The target is a Roadblock/LAMTOR2 domain-containing protein from Sphingobium.

Target sequence: MSDVKGASNNAVEMMDGAVCHFMGSGMVAITSIDDEGASQAAVMGADVMGAAVNAYRAGSGDGSVGAWSYRFMGGDVIALVNREVAHSSAVVTVGDLEQALAEAA

Starting nanobody, numbered sequentially along the chain: QVQLQESGGGLVQAGGSLRLSCAGSGRTSGIVLMAWFRQAPGKEREFVSSITISNGATVYRDSVKGRFTIARDNAANAVYLQMNSLKPEDTAVYYCAAILVREKETYWGQGTQVTVSS

All structures and effects described here are computed predictions, unverified by measurement.

## Mutant 1: T52->W

Once T52->W is introduced, the predicted interaction with the target weakens sharply. In the parent sequence, meaning the best design so far, T52 of CDR2 only grazes target A41. Tryptophan offers far more surface, but this mutant cannot be placed reliably on the target, so no contacts explain the loss. The parent sequence stands.

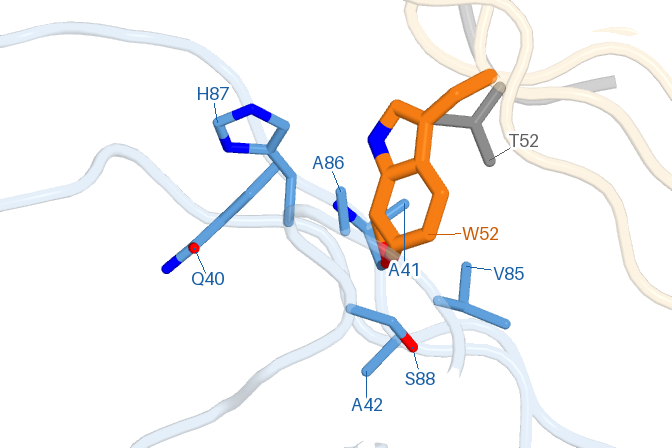
T52->W near target A41, V85 and H87, with the old side chain in gray, the new one in orange and target residues in blue. Here and below, any dashes link polar atoms that lie close in one sampled model; the text follows the consensus of the predictions, so the two can differ.

## Mutant 2: T52->I and R102->I

With T52->I and R102->I, predicted binding goes down steeply. R102, in CDR3, rests against target I33 in the parent sequence. Isoleucine might seem a natural partner for that hydrophobic residue, but no dependable complex emerges, and the effects of the two substitutions cannot be separated. Neither is kept.

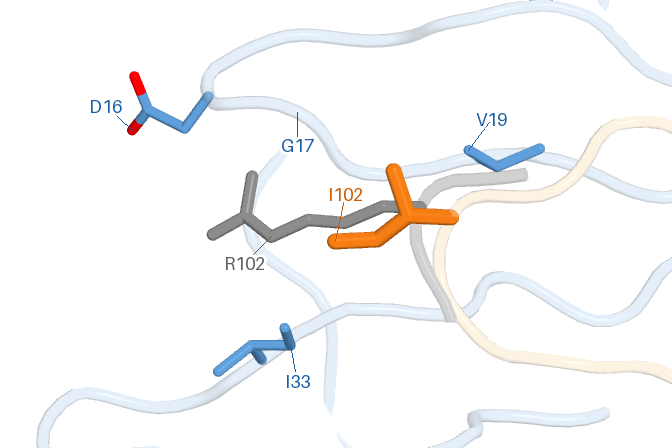
R102->I beside target D16, G17, V19 and I33.

## Mutant 3: T52->W and K104->M

The modelled grip of the T52->W, K104->M mutant loosens greatly. K104 of CDR3 originally lies against target A11 and E13, and methionine preserves its long reach while removing its charge. The binding geometry is uncertain, and the pair is dropped. Since T52->W alone fares similarly, this says little about methionine.

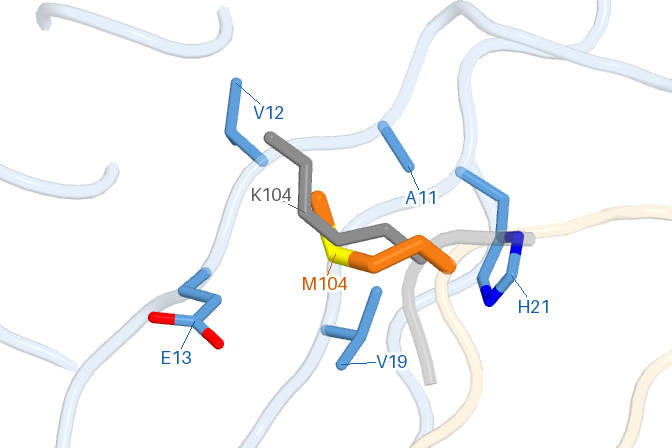
K104->M near target A11, E13 and V19.

## Mutant 4: T52->N and K104->R

In the modelled complex, the T52->N, K104->R mutant binds less favorably than the parent sequence. N52 merely brushes target A41 and H87. R104 retains the contacts with target A11 and E13 and adds a hydrogen bond to the A11 backbone.

Elsewhere, binder V32 leaves target Q40, and binder S54 and V101 lose their hold on target S39. These losses may outweigh the new bond, and both substitutions are discarded.

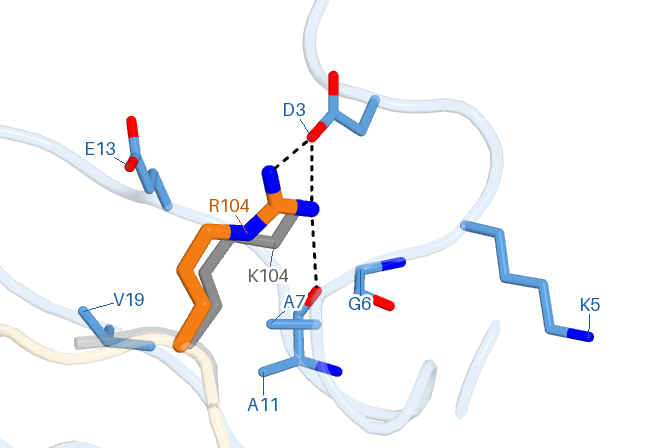
K104->R with target A7, A11, E13 and V19.

## Mutant 5: L33->T and R102->Y

It seems that L33->T and R102->Y together are very unfavorable to predicted binding. L33 of CDR1 covers target A41 and V43, a nonpolar patch that a shorter, more polar threonine would plausibly fit less well. Tyrosine also replaces the arginine lying on target I33. Without a reliable structure neither change can be singled out, and the parent sequence remains.

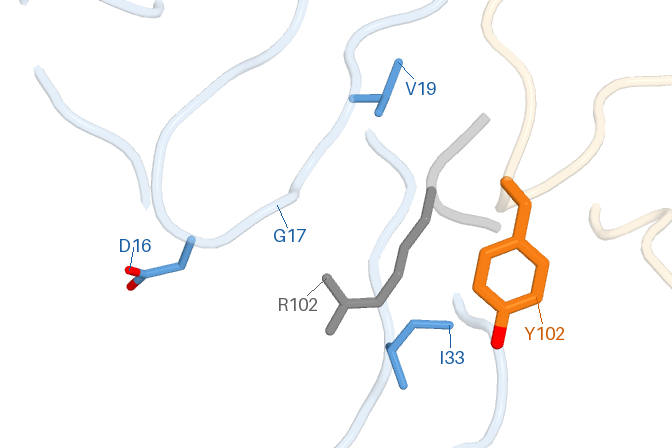
R102->Y beside target D16, G17, V19 and I33.

## Mutant 6: N55->D

Once N55->D is introduced, the computed interaction weakens. N55 of CDR2 forms a hydrogen bond to the backbone of target A86, whereas aspartate only skims target V85, A86 and H87. Aspartate has a similar shape but lacks the amide's hydrogen bond donor, and in this background nothing appears to compensate for the lost bond. The parent sequence stands.

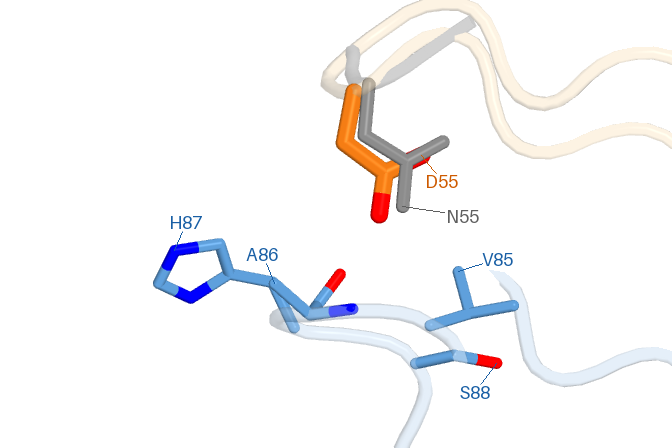
N55->D beside target V85, A86, H87 and S88.

## Mutant 7: I99->Y and K104->H

The predicted grip of the I99->Y, K104->H mutant neither tightens nor loosens appreciably. In CDR3, Y99 keeps the isoleucine's contact with target H21 and reaches M23, while H104 adds target V19 to A11 and E13. Binder W108 also meets target A7. A broader interface is not automatically a better one, and the pair is not adopted.

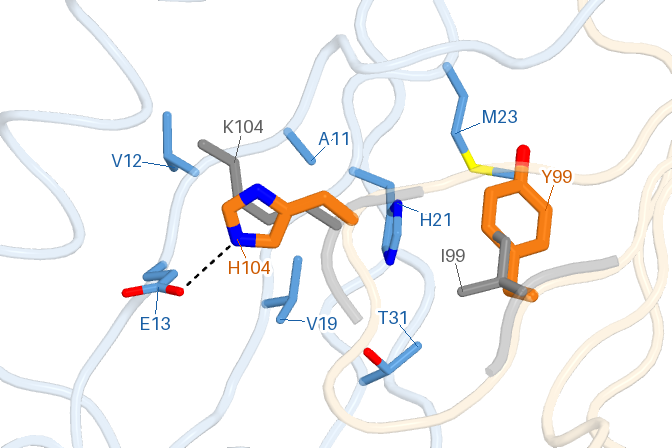
I99->Y and K104->H with target A11, E13, V19, H21 and M23.

## Mutant 8: L33->I and V101->L

Modelled with the target, the L33->I, V101->L mutant binds far less favorably than the parent sequence. Originally, L33 sits on target A41 and V43, and V101 of CDR3 on target S32, I33 and S39. Both substitutions preserve hydrophobicity, which suggests that shape matters at one or both sites, though there is no trustworthy complex to confirm it. Neither is retained.

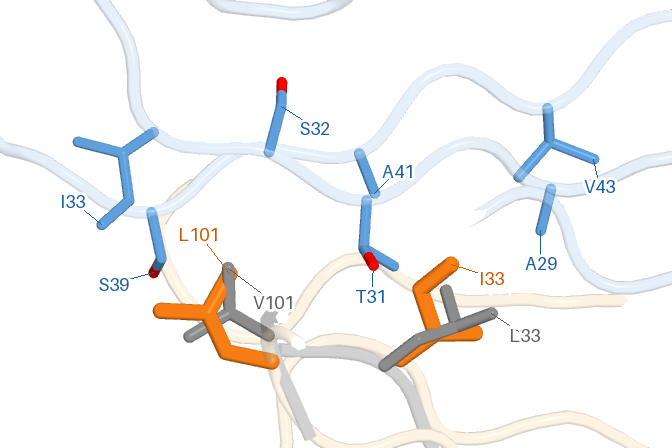
L33->I and V101->L with target S32, I33, S39, A41 and V43.

## Mutant 9: V32->L and K104->T

Placed in the parent sequence, V32->L and K104->T appear unfavorable to predicted binding. In CDR1, L32 keeps the valine's contacts with target T31, S39 and Q40 and adds A41. T104 stays on target A11 but trades E13 for V19, giving up a positive charge beside a glutamate. Binder S54 also loses its hydrogen bond to the target S39 backbone. Either substitution could be responsible, and both are dropped.

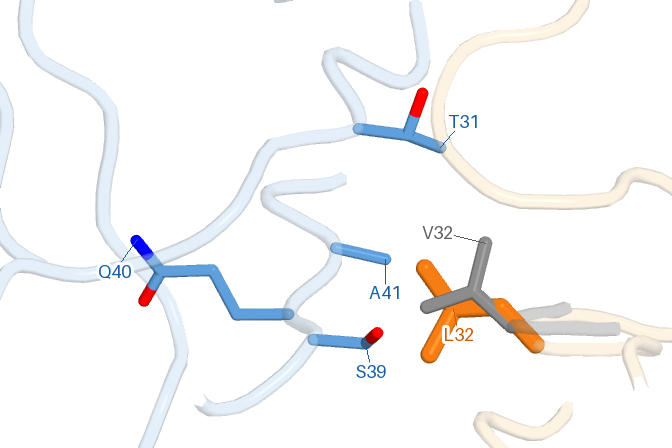
V32->L against target T31, S39, Q40 and A41.

## Mutant 10: R102->N and T106->V

Once R102->N and T106->V are introduced, the predicted interaction weakens greatly. Asparagine lacks the long chain that arginine can lay against target I33, while valine removes the hydroxyl of T106, a CDR3 residue in faint contact with target H21. The mutant has no well-defined placement, so the cause stays open and the parent sequence is unchanged.

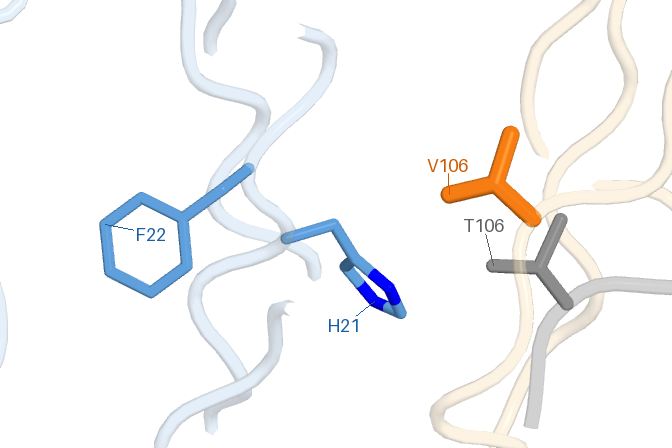
T106->V near target H21 and F22.

## Mutant 11: V32->L

The computed grip of the V32->L mutant loosens markedly. As in mutant 9, leucine touches target A41 in addition to T31, S39 and Q40, so the contacts do not explain the decline. One inference is that the compact, beta-branched valine fits this strand surface better than a longer side chain. V32 stays.

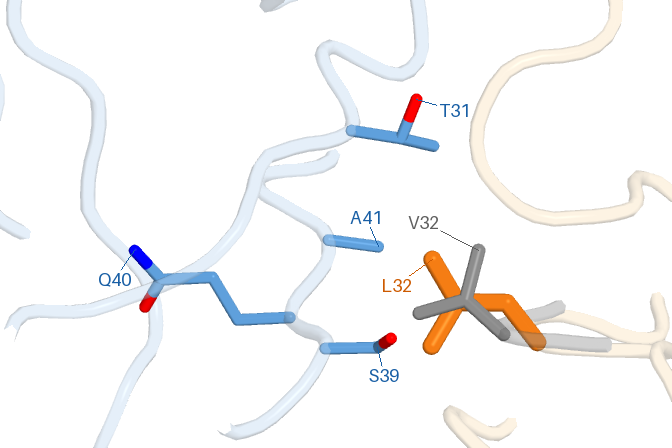
V32->L among target T31, S39, Q40 and A41.

## Mutant 12: A35->T

In the modelled complex, the A35->T mutant binds more favorably than the parent sequence. A35, at the end of CDR1, scarcely reaches target M23, whereas the larger threonine settles against it. Binder R61 also gains a hydrogen bond to target S25. Filling a small gap beside the methionine may seat this side of the nanobody better. A35->T joins the parent sequence.

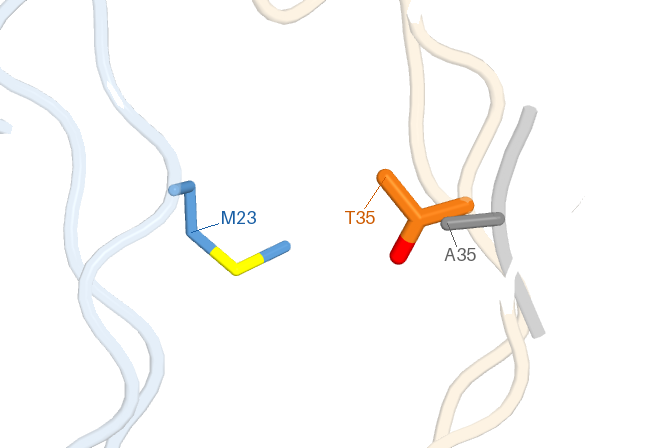
A35->T beside target M23.

## Mutant 13: L33->W and A57->F

It seems that L33->W and A57->F are strongly unfavorable to predicted binding. L33 already contacts target A41 and V43, and A57 of CDR2 contacts target V85. Large rings might crowd these occupied sites, but no credible complex is available to show it, and the pair is rejected. Each replacement of L33 so far has fared badly, though always alongside another substitution.

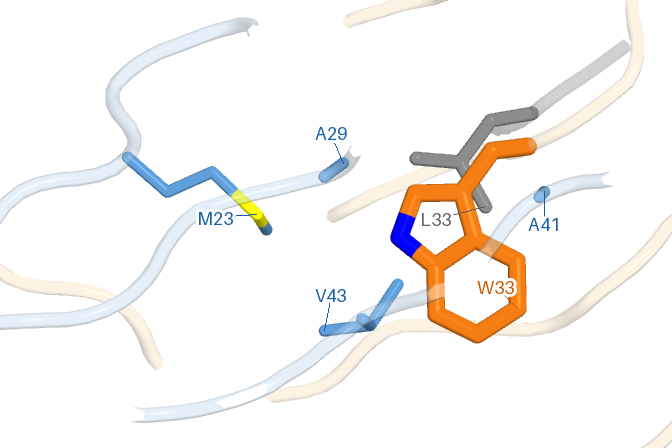
L33->W near target M23, A29, A41 and V43.

## Mutant 14: I99->F and K104->Y

With I99->F and K104->Y, predicted binding goes down sharply. F99 contacts target H21 and M23, as isoleucine does in the current parent sequence. Y104 forms a hydrogen bond to target E13 and reaches V19, but leaves A11. Binder T35 also loses contact with target M23. These modest shifts do not clearly account for so large a decline. Neither substitution is kept.

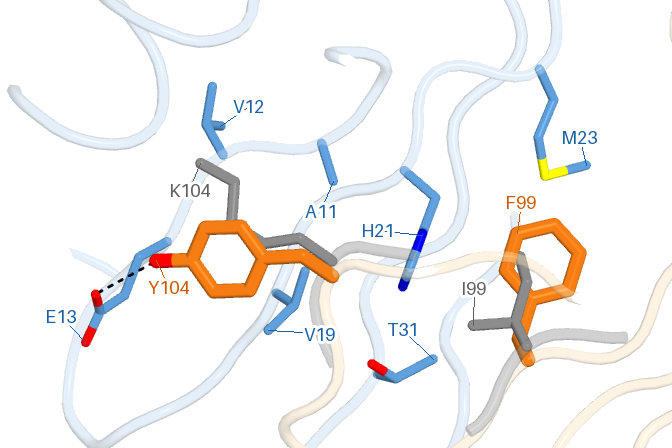
I99->F and K104->Y with target A11, E13, V19, H21 and M23.

## Mutant 15: T52->W and L100->Y

The predicted grip of the T52->W, L100->Y mutant tightens. Where threonine hardly met target A41, W52 nestles among target A41, V43, V85, H87 and S88 and forms hydrogen bonds to the backbones of A41 and H87. Its broad ring thus bridges a strand and a loop. In CDR3, L100 had no stable target contact, and Y100 only brushes target H21 and T31.

Elsewhere, binder V32 gains target A41, binder F47 forms a main-chain hydrogen bond with target M23, and binder S54 switches its hydrogen bond from target S39 to H87. Binder T35 and I99 both leave target M23.

It is tempting to credit tryptophan alone, but the same substitution fares very poorly in mutants 1 and 3. Its value appears to depend on Y100, T35 or both. T52->W and L100->Y are carried forward together.

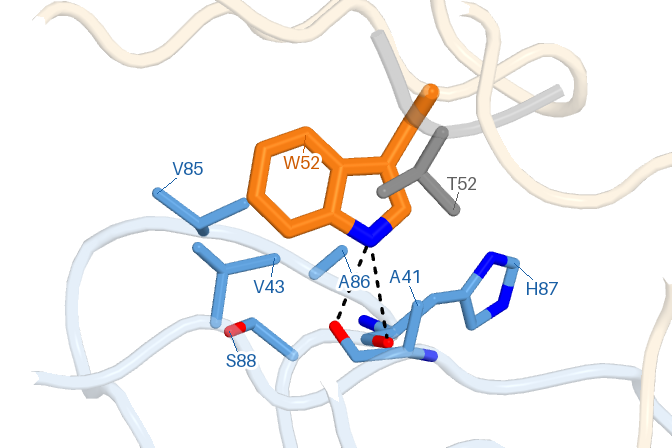
T52->W among target A41, V43, V85, H87 and S88.

## Mutant 16: W52->H

Modelled with the target, the W52->H mutant binds less favorably than the parent sequence. Histidine still lies against target A41 and H87, but loses the hydrogen bonds to their backbones and the contacts with target V43, V85 and S88. Binder I99 regains target M23 and binder W108 bonds to target S8, apparently without making up the difference. The larger ring seems to suit this background, and W52 stays.

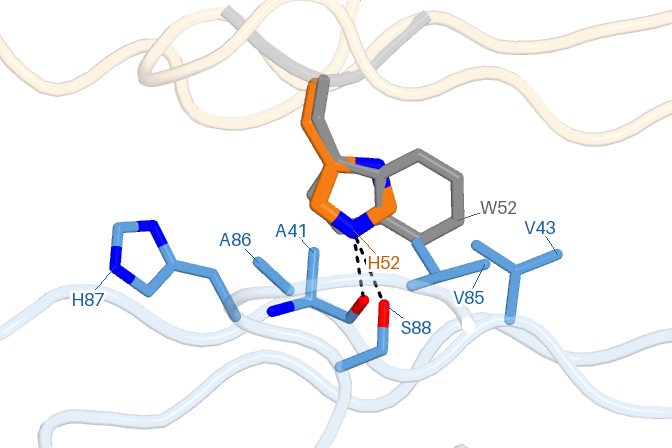
W52->H among target A41, V43, V85, H87 and S88.

## Mutant 17: T106->Y

Placed in the parent sequence, T106->Y appears unfavorable to predicted binding. By now T106 makes a main-chain hydrogen bond with target S8 and also bonds to target H21. Tyrosine gives these up and simply leans on H21, while binder T35 regains target M23. The bulky ring may displace this part of CDR3, and it is not adopted.

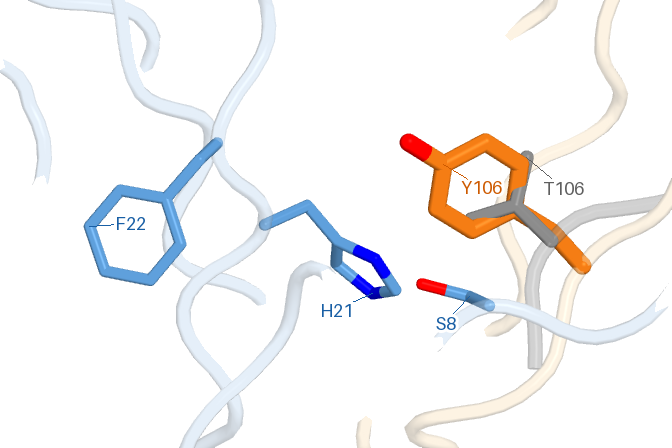
T106->Y near target S8, H21 and F22.

## Mutant 18: N55->D and T106->V

Once N55->D and T106->V are introduced, the predicted interaction strengthens. D55 loses the hydrogen bond to the target A86 backbone and only grazes A86 and H87. V106 loses the bonds to target S8 and H21, staying in faint contact with H21. Binder S54 now rests against target H87, while binder V101 leaves target T31.

The contacts, mostly losses, do not explain the gain. Valine is close to threonine in size, so tyrosine's difficulty may have been bulk more than lost bonds. Neither substitution is tested alone in this background, and both are kept.

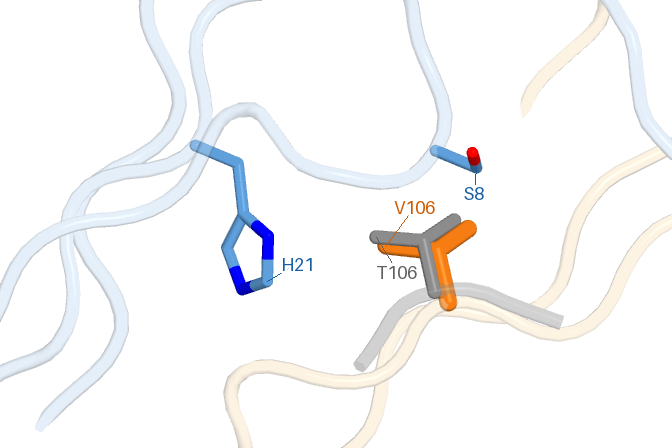
T106->V near target S8 and H21.

## The final design

Mutant 18 is the best design overall. It carries A35->T, T52->W, N55->D, L100->Y and T106->V, and is predicted to bind far better than the starting nanobody, with a confidently modelled interface.

Final sequence: QVQLQESGGGLVQAGGSLRLSCAGSGRTSGIVLMTWFRQAPGKEREFVSSIWISDGATVYRDSVKGRFTIARDNAANAVYLQMNSLKPEDTAVYYCAAIYVREKEVYWGQGTQVTVSS

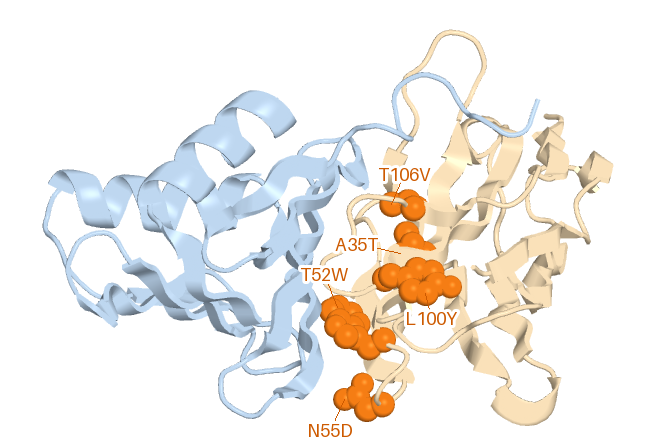
The final complex, with the target in pale blue, the binder in pale orange and the side chains that differ from the start as orange spheres.

## What this target wants from a binder

The predictions favor closely fitted nonpolar side chains across the target's strands. Binder V32 covers target T31, S39 and A41, binder L33 meets target A41, and binder V59 meets target V43. The framework aromatics F37 and F47 lie against target M23. In CDR2, a large ring at W52 links target A41 and V43 to the loop around target H87, which the small, polar S54 of the binder also engages. That tryptophan is favored only in designs that also carry T35 and Y100.

In CDR3, the favored arrangement places aliphatic I99 on target H21 and V101 on target S32 and S39, with a backbone hydrogen bond from binder E103 to target H21. Long, basic side chains complete the surface: R102 on target G17, S32 and I33, and K104 on target A11, V12, E13 and V19. Binder D55 and V106 are favored as a pair, despite little direct contact.

The predictions argue against leucine at binder position 32, histidine in place of W52 and tyrosine at position 106. They also discourage replacing binder L33, V101 or R102, although that evidence comes only from double mutants. Extra contacts alone do not ensure better predicted binding, and a substitution disfavored in one background can be part of a favored combination in another.